Designing a nanobody against the toxin HigB-2

The target is HigB-2, the toxin of a bacterial toxin-antitoxin pair. The site combines a strand near its N-terminus, the short helix that follows, and a helix near its C-terminus.

Target sequence: MLFVELTPFIAFRAAHWADEELRSLQNHLLENPNAGDVIRGSSGLRKLRWAASGRGKRGGARVIYYHYVSNERIYLIYGYVKNEQEDLTPEQIKLLAQLMKDITHG

Starting nanobody sequence: QVQLVESGGGLVQAGGSLRLSCAASGSISEPYLMGWYRQAPGKQRELVAAILRSGYTDYADSVKGRFTISRGNAKNTVYLQMNSLSVEDTAVYYCAAWIARETDNPFTERIALYWGQGTQVTVSS

The predicted pose of the binder on its target:
């Protein structure tokens, strides 16, 4: 399983997580790559609710990702804390879905 | 170092045309996406047009039929042809690109978003 990070996700985790939190997310997705809910109208983008390990209940992160089954790749696209940032707009989702299609299917 | 260099901005009368150019430089793979965003004073930066490696294009509703994004002969270059310009098109226009980057970890990759410095487009009435 290969993880691919997009810079919005990197910026999110740098601002909010210690390095071990990324490893915990990666281990979880290795065991359950379809854990996140499919975003409607996105052609397979998923949103995962993620609570930071060892941080109690204050973790309210959302991780946007894409699982490309044919190549065993997980694309970590975006992250945000609930109520600190708005969800992606339908227009942002549409373009991102097409970008992921081009990255994965050529 | 990856750099995006924009050109073609300037002052134009309403109804006129401008063509913006952007080239990505450095030792880079072909970008997955290149595009144009704009930011008017007091407003948030918004997508104007994007072209993907596959040739798929997307446009903001406000520019459809007036603006055309195209790829240059060098696959690291894009153009934005802007026709029928109006005062509402006045903004700083930024080139953007999504480019794969290598990492030290063989089990991870990165896809980075790069921005140009911006070029001013001003449309006078």
């Amino acid at each position: 399983m290969l993880f691919v990070e997009l810079t919005p996700f990197i910026a999110f985790r740098a601002a909010h997580w210690a390095d071990e939190e990324l490893r915990s997310l990666q281990n979880h997705l290795l065991e359950n790559p379809n854990a996140g809910d499919v975003i409607r109208g996105s052609s397979g983008l998923r949103k995962l609710r993620w609570a930071a390990s060892g941080r109690g209940k204050r973790g309210g992160a959302r991780v946007i990702y894409y699982h490309y089954v044919s190549n065993e790749r997980i694309y970590l696209i975006y992250g945000y804390v609930k109520n600190e940032q708005e969800d992606l707009t339908p227009e942002q989702i549409k373009l991102l879905a097409q970008l992921m299609k081009d990255i994965t299917h050529g | 170092q990856v750099q995006l260099v924009e050109s073609g901005g300037g002052l134009v009368q309403a109804g006129g045309s401008l063509r913006l150019s952007c080239a990505a430089s450095g030792s880079i793979s072909e970008p997955y996406l290149m595009g144009w965003y704009r930011q008017a004073p007091g407003k948030q930066r918004e997508l104007v047009a994007a072209i993907l490696r596959s040739g798929y294009t997307d446009y903001a509703d406000s520019v459809k039929g007036r603006f055309t994004i195209s790829r240059g002969n060098a696959k690291n270059t894009v153009y934005l042809q802007m026709n029928s310009l109006s005062v509402e098109d006045t903004a700083v226009y930024y080139c953007a690109a999504w480019i794969a980057r290598e990492t030290d970890n063989p089990f991870t990759e990165r896809i980075a978003l790069y921005w140009g410095q911006g070029t001013q487009v001003t449309v006078s009435s």

All structures and effects described here come from computation, not from experiment. Numbering is sequential along each chain and follows no antibody scheme. Target residues are always marked as such, and all others belong to the nanobody. Each variant is made from the baseline, the best design so far, and compared with it.

Problem. In CDR3, F107 forms a backbone hydrogen bond with target F3. What does F107Y do?

Solution. It is predicted to be neutral, and the baseline stays. Tyrosine makes the same backbone bond, which presumably has no use for the added hydroxyl.

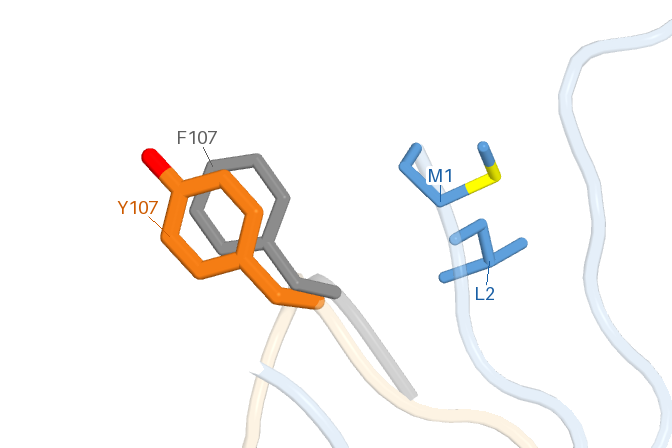
F107Y near target M1 and L2, with the old side chain gray, the new one orange and target residues blue. The close-ups each come from a single predicted structure, whose polar contacts are dashed; the text goes by what most predictions agree on, which may be fewer bonds.

Problem. A112 in CDR3 only grazes target T7. How does A112I fare?

Solution. It comes out far ahead in the prediction and becomes the baseline. I112 lightly touches target T7 and I10, while R110 gains a salt bridge to target E5 and L113 settles against target T7. Since its own contacts are slight, isoleucine may help mainly by positioning its neighbors.

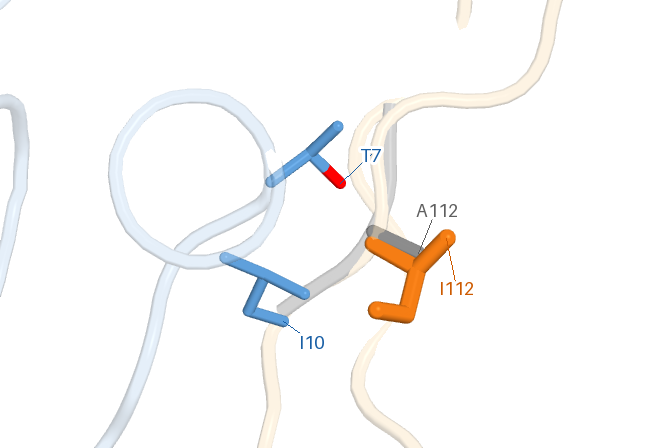
A112I beside target T7 and I10.

Problem. F107 still bonds to the backbone of target F3. What happens when F107L removes its ring?

Solution. The modelled interaction is essentially unchanged, and F107 is retained. Leucine keeps the bond too, suggesting that the main chain matters most here.

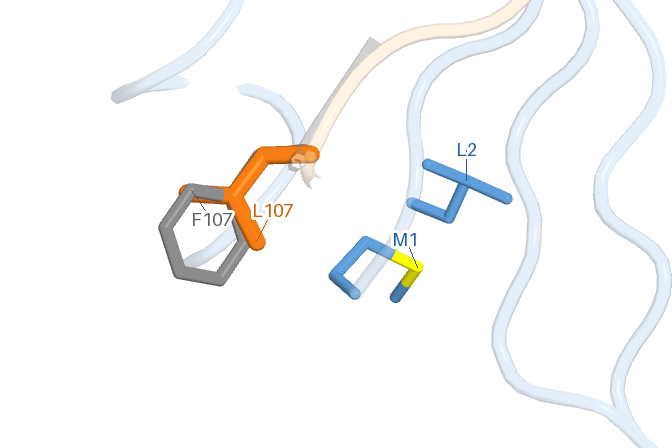
F107L near target M1 and L2.

Problem. In CDR3, T108 rests on target E5, while I111 packs against target V4, L6 and I103 and pairs with the backbone of target E5 and T7. What follows from T108Y with I111V?

Solution. The modelled interaction gets much weaker. Y108 reaches target F3 and hydrogen-bonds to target Q26. V111 keeps the backbone bonds but loses target V4. Valine may underfill a hydrophobic patch, although either replacement could be responsible.

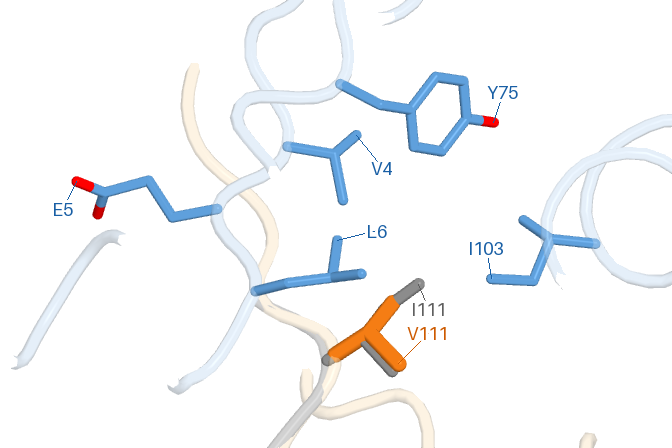
I111V among target V4, E5, L6, Y75 and I103.

Problem. Y32 in CDR1 touches target I103. E109 in CDR3 lies against target L2 and V4 and pairs with the backbone of target F3 and E5. What do Y32I and E109I do together?

Solution. They are predicted to be strongly deleterious. Both isoleucines keep the old contacts, so the contacts do not explain the loss.

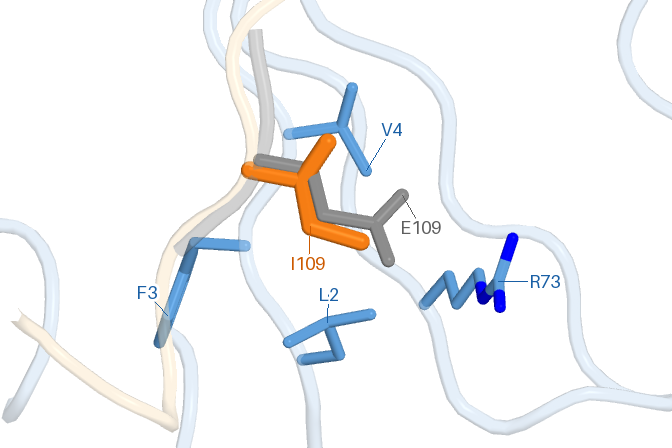
E109I with target L2, F3, V4 and R73.

Problem. T108 sits against target E5, and I112 brushes target T7 and I10. What is the effect of T108Y with I112T?

Solution. This variant falls far behind in the prediction and cannot be placed reliably on the target. Both variants containing Y108 fare badly, but neither tests it alone, and threonine may simply undo the benefit of I112.

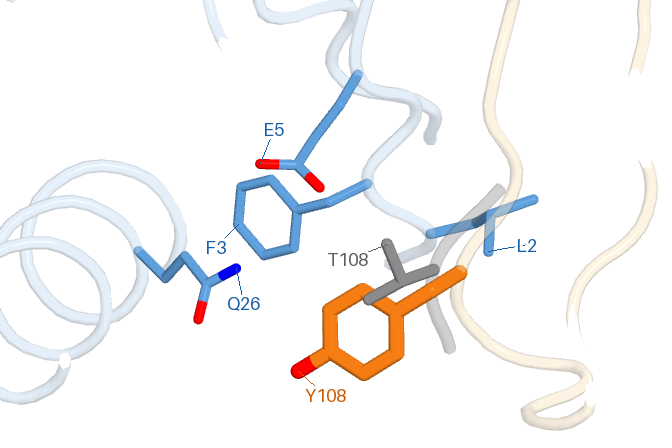
T108Y with target L2, F3, E5 and Q26.

Problem. F107 pairs with the backbone of target F3, and I112 lightly meets target T7 and I10. How do F107Y and I112F combine?

Solution. The modelled interaction weakens greatly. Y107 loses the backbone bond and only skims target L2 and F3, while F112 grazes target T7. Because F107Y alone is neutral in the starting design, the likelier cause is a bulky ring at 112 disturbing the loop.

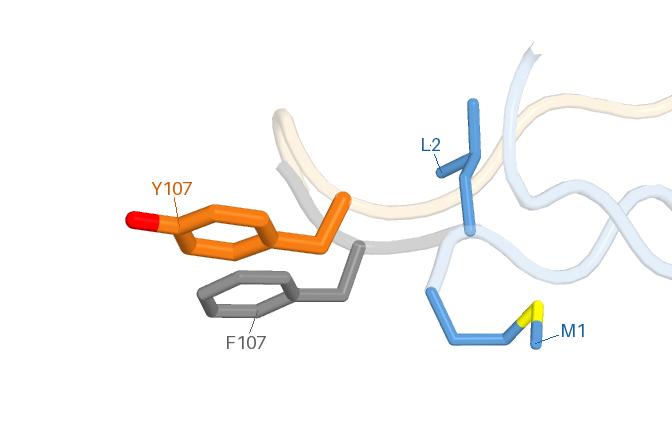
F107Y beside target M1 and L2.

Problem. L33 in CDR1 contacts target L95 and L99, and L52 in CDR2 contacts target Q98, L99 and D102, all on the C-terminal helix. What comes of L33W with L52F?

Solution. The pair is predicted to be neutral and is not kept. F52 has the same partners, and W33 touches target L95 and L99 only faintly. The extra bulk apparently brings no better fit.

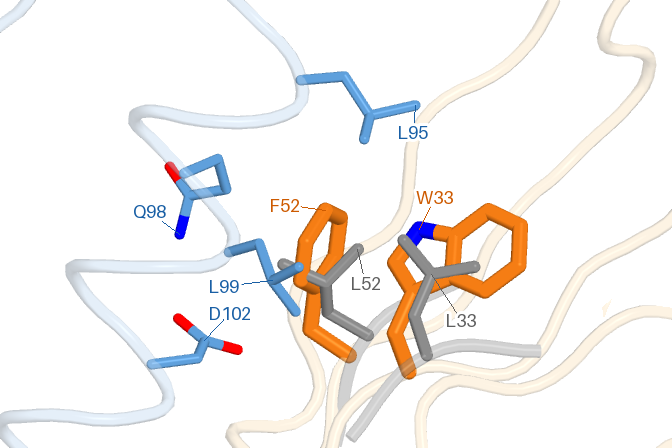
L52F and L33W with target L95, Q98, L99 and D102.

Problem. Y56 in CDR2 leans on target Q98. L113 in CDR3 touches target T7 and hydrogen-bonds to it through the backbone. What happens with Y56D and L113D?

Solution. The pair is predicted to be beneficial, and both join A112I in the baseline. D113 keeps the backbone bond and adds a side-chain hydrogen bond to target T7, whereas D56 has no stable partner. The nanobody shifts: S54 loses its hydrogen bonds to target D102, L52 leaves target Q98, and D58 moves against target D102 despite their like charges. A carboxylate suits threonine's hydroxyl, which may explain the gain, but neither replacement is tested alone.

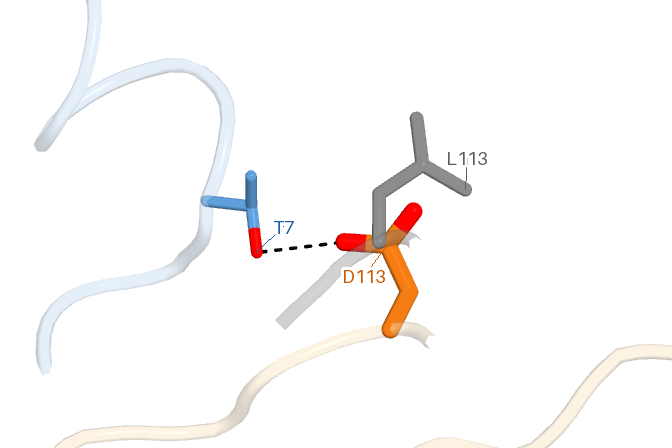
L113D beside target T7.

Problem. L33 now rests on target D102. What does L33D do?

Solution. It is predicted to be strongly deleterious, and no dependable binding arrangement emerges. Repulsion between the new aspartate and target D102 is a plausible cause.

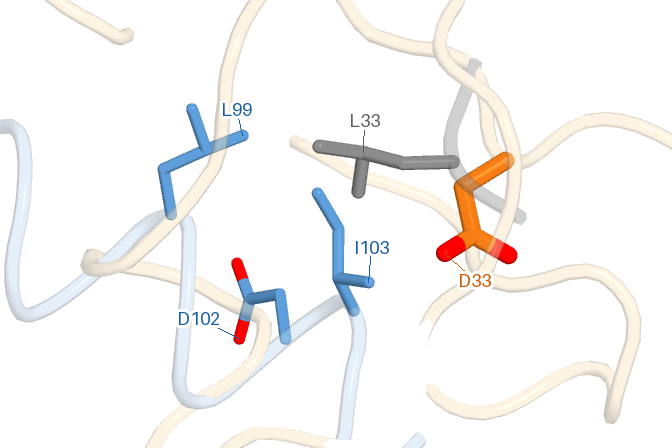
L33D, laid onto the earlier design's pose, with target L99, D102 and I103.

Problem. L33 contacts target D102, and D113 holds target T7 through both backbone and side chain. How does L33F with D113Q compare?

Solution. It comes out far behind in the prediction. F33 hardly reaches target D102, D58 stops packing there, and Q113 keeps only the backbone bond. W98 gains contact with target L6 and I111 a backbone bond to target T7, but these apparently cannot compensate. Either replacement may be at fault.

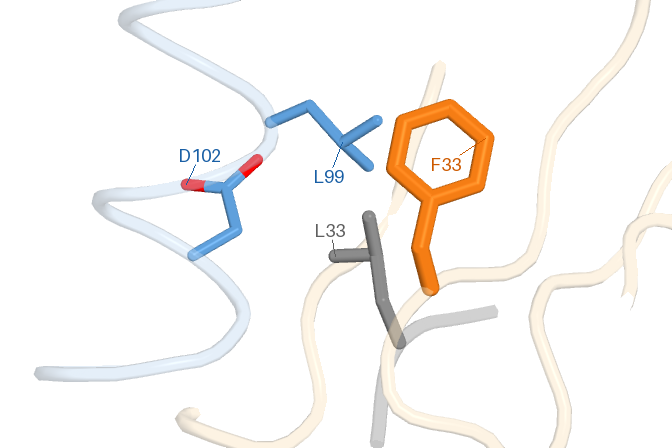
L33F near target L99 and D102.

Problem. E109 pairs with the backbone of target F3 and E5. I111 bonds to the backbone of target E5 and nestles among target V4, L6, Y75 and I103. What do E109K and I111F do?

Solution. The prediction puts this variant far behind, with no trustworthy placement on the target. The charge reversal may be unfavorable, the ring may crowd the hydrophobic patch, or both.

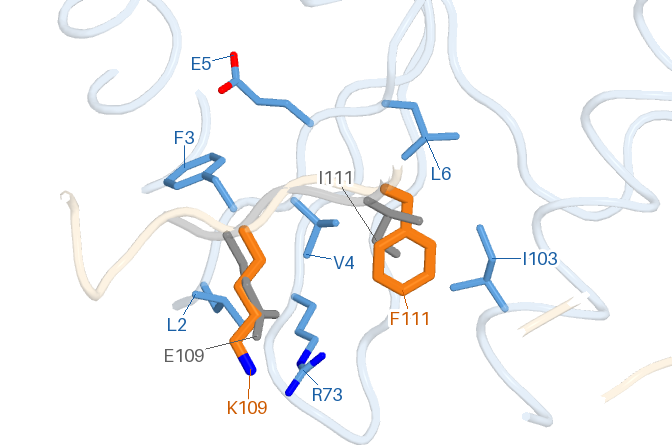
I111F and E109K with target L2 through L6, R73 and I103.

Problem. Y32 touches target I103. R110 forms a salt bridge with target E5, lies against target I10 and sits near the like-charged target R13. What follows from Y32F with R110K?

Solution. The modelled interaction gets weaker. K110 stays by target I10 and R13 but loses the salt bridge, F32 makes no lasting contact, and I111 loses target I103. Arginine's reach and tyrosine's hydroxyl may each matter, though this variant cannot separate them.

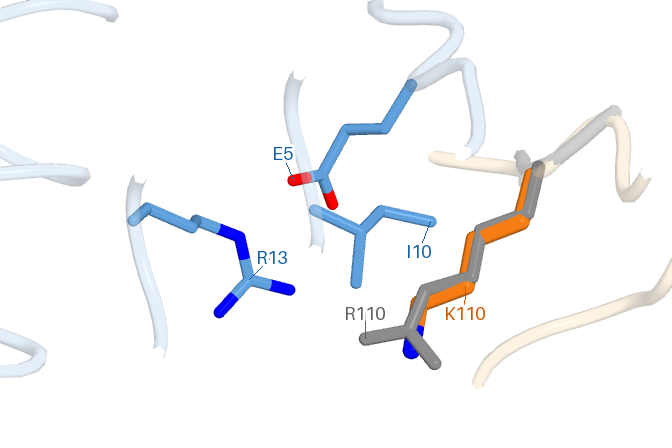
R110K with target E5, I10 and R13.

Problem. F107 bonds to the backbone of target F3, and T108 touches target E5. What is the effect of F107Y with T108V?

Solution. The pair is predicted to be deleterious, although both contacts persist. Given the earlier neutral result for F107Y, suspicion falls on T108V, which removes a hydroxyl beside a charged target residue.

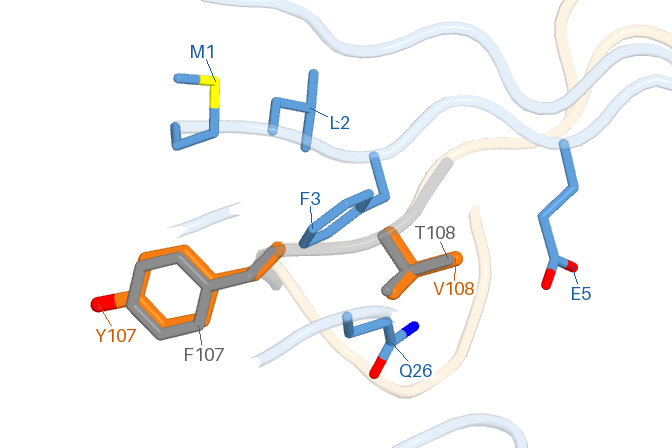
T108V and F107Y with target M1, L2, F3, E5 and Q26.

Problem. D58 in CDR2 hydrogen-bonds to target Q98 and presses against the like-charged target D102. How does D58Y fare?

Solution. The modelled interaction becomes much weaker. Y58 lies on target K94 and L95 instead, without the hydrogen bond. L33 and L47 gain contact with target L95 and L52 with target Q98, but I111 loses target I103. The rearrangement seems to cost more than relieving the repulsion saves.

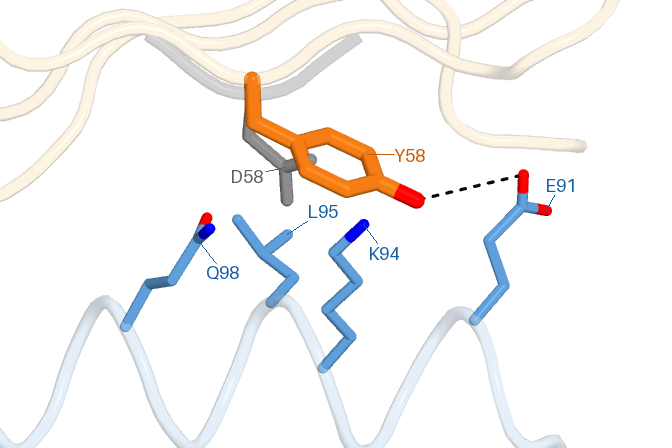
D58Y, with the old binder laid onto the new pose, near target E91, K94, L95 and Q98.

Problem. E109 meets target F3 and E5 through backbone hydrogen bonds. What does E109L do?

Solution. It comes out far behind in the prediction. L109 keeps those bonds and adds packing against target L2 and V4, yet Y32 loses target I103 and D58 no longer packs against target D102. Every variant lacking E109 fares badly, so its charge may help orient the nanobody, perhaps through attraction to target R73, although no salt bridge is seen.

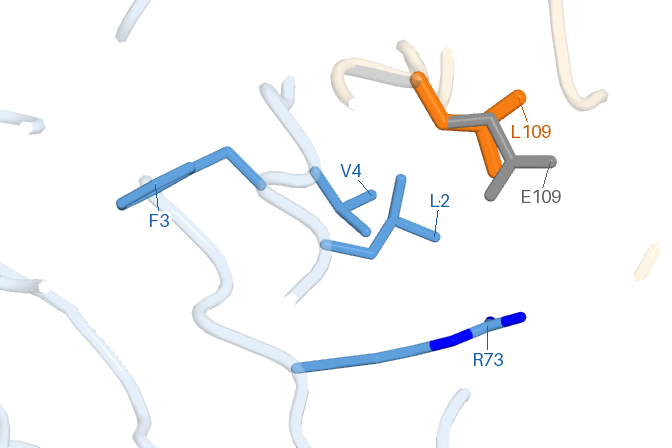
E109L with target L2, F3, V4 and R73.

The best design carries A112I, Y56D and L113D. It comes out far ahead of the start in the prediction, with a confidently modelled interface.

Final sequence: QVQLVESGGGLVQAGGSLRLSCAASGSISEPYLMGWYRQAPGKQRELVAAILRSGDTDYADSVKGRFTISRGNAKNTVYLQMNSLSVEDTAVYYCAAWIARETDNPFTERIIDYWGQGTQVTVSS

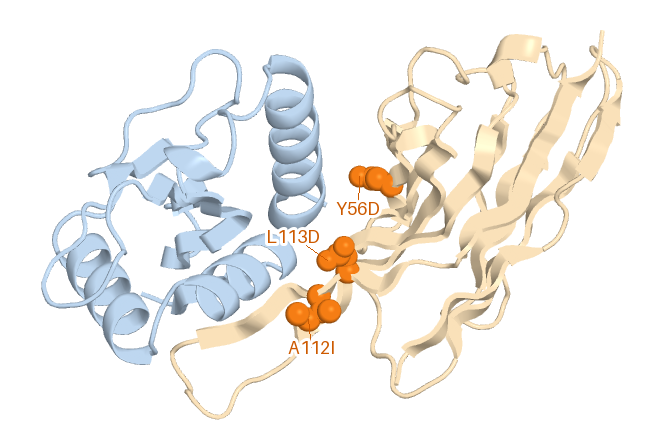
The final complex, with the target pale blue, the nanobody pale orange and the side chains from A112I, Y56D and L113D as orange spheres.

The predictions favor a CDR3 that pairs its backbone with the target's N-terminal strand through positions 107, 109 and 111. Position 107 accepts phenylalanine, tyrosine or leucine when changed alone. The clearest side-chain preferences are glutamate at 109 and isoleucine at 112. Combined replacements suggest, less firmly, threonine at 108, arginine at 110 to reach target E5, isoleucine at 111 to fill the patch between strand and helix, and aspartate at 113 to bond with target T7.

Along the target's C-terminal helix, the favored design uses aromatic Y32 and W98 against target I103, leucines at 33 and 52 against target D102, and D58 to hydrogen-bond with target Q98. The predictions argue against aspartate at 33, tyrosine at 58 and hydrophobic residues at 109, and more tentatively against aromatic rings at 108, 111 and 112. They also discourage adding local packing at the expense of contacts elsewhere on the strand or helix.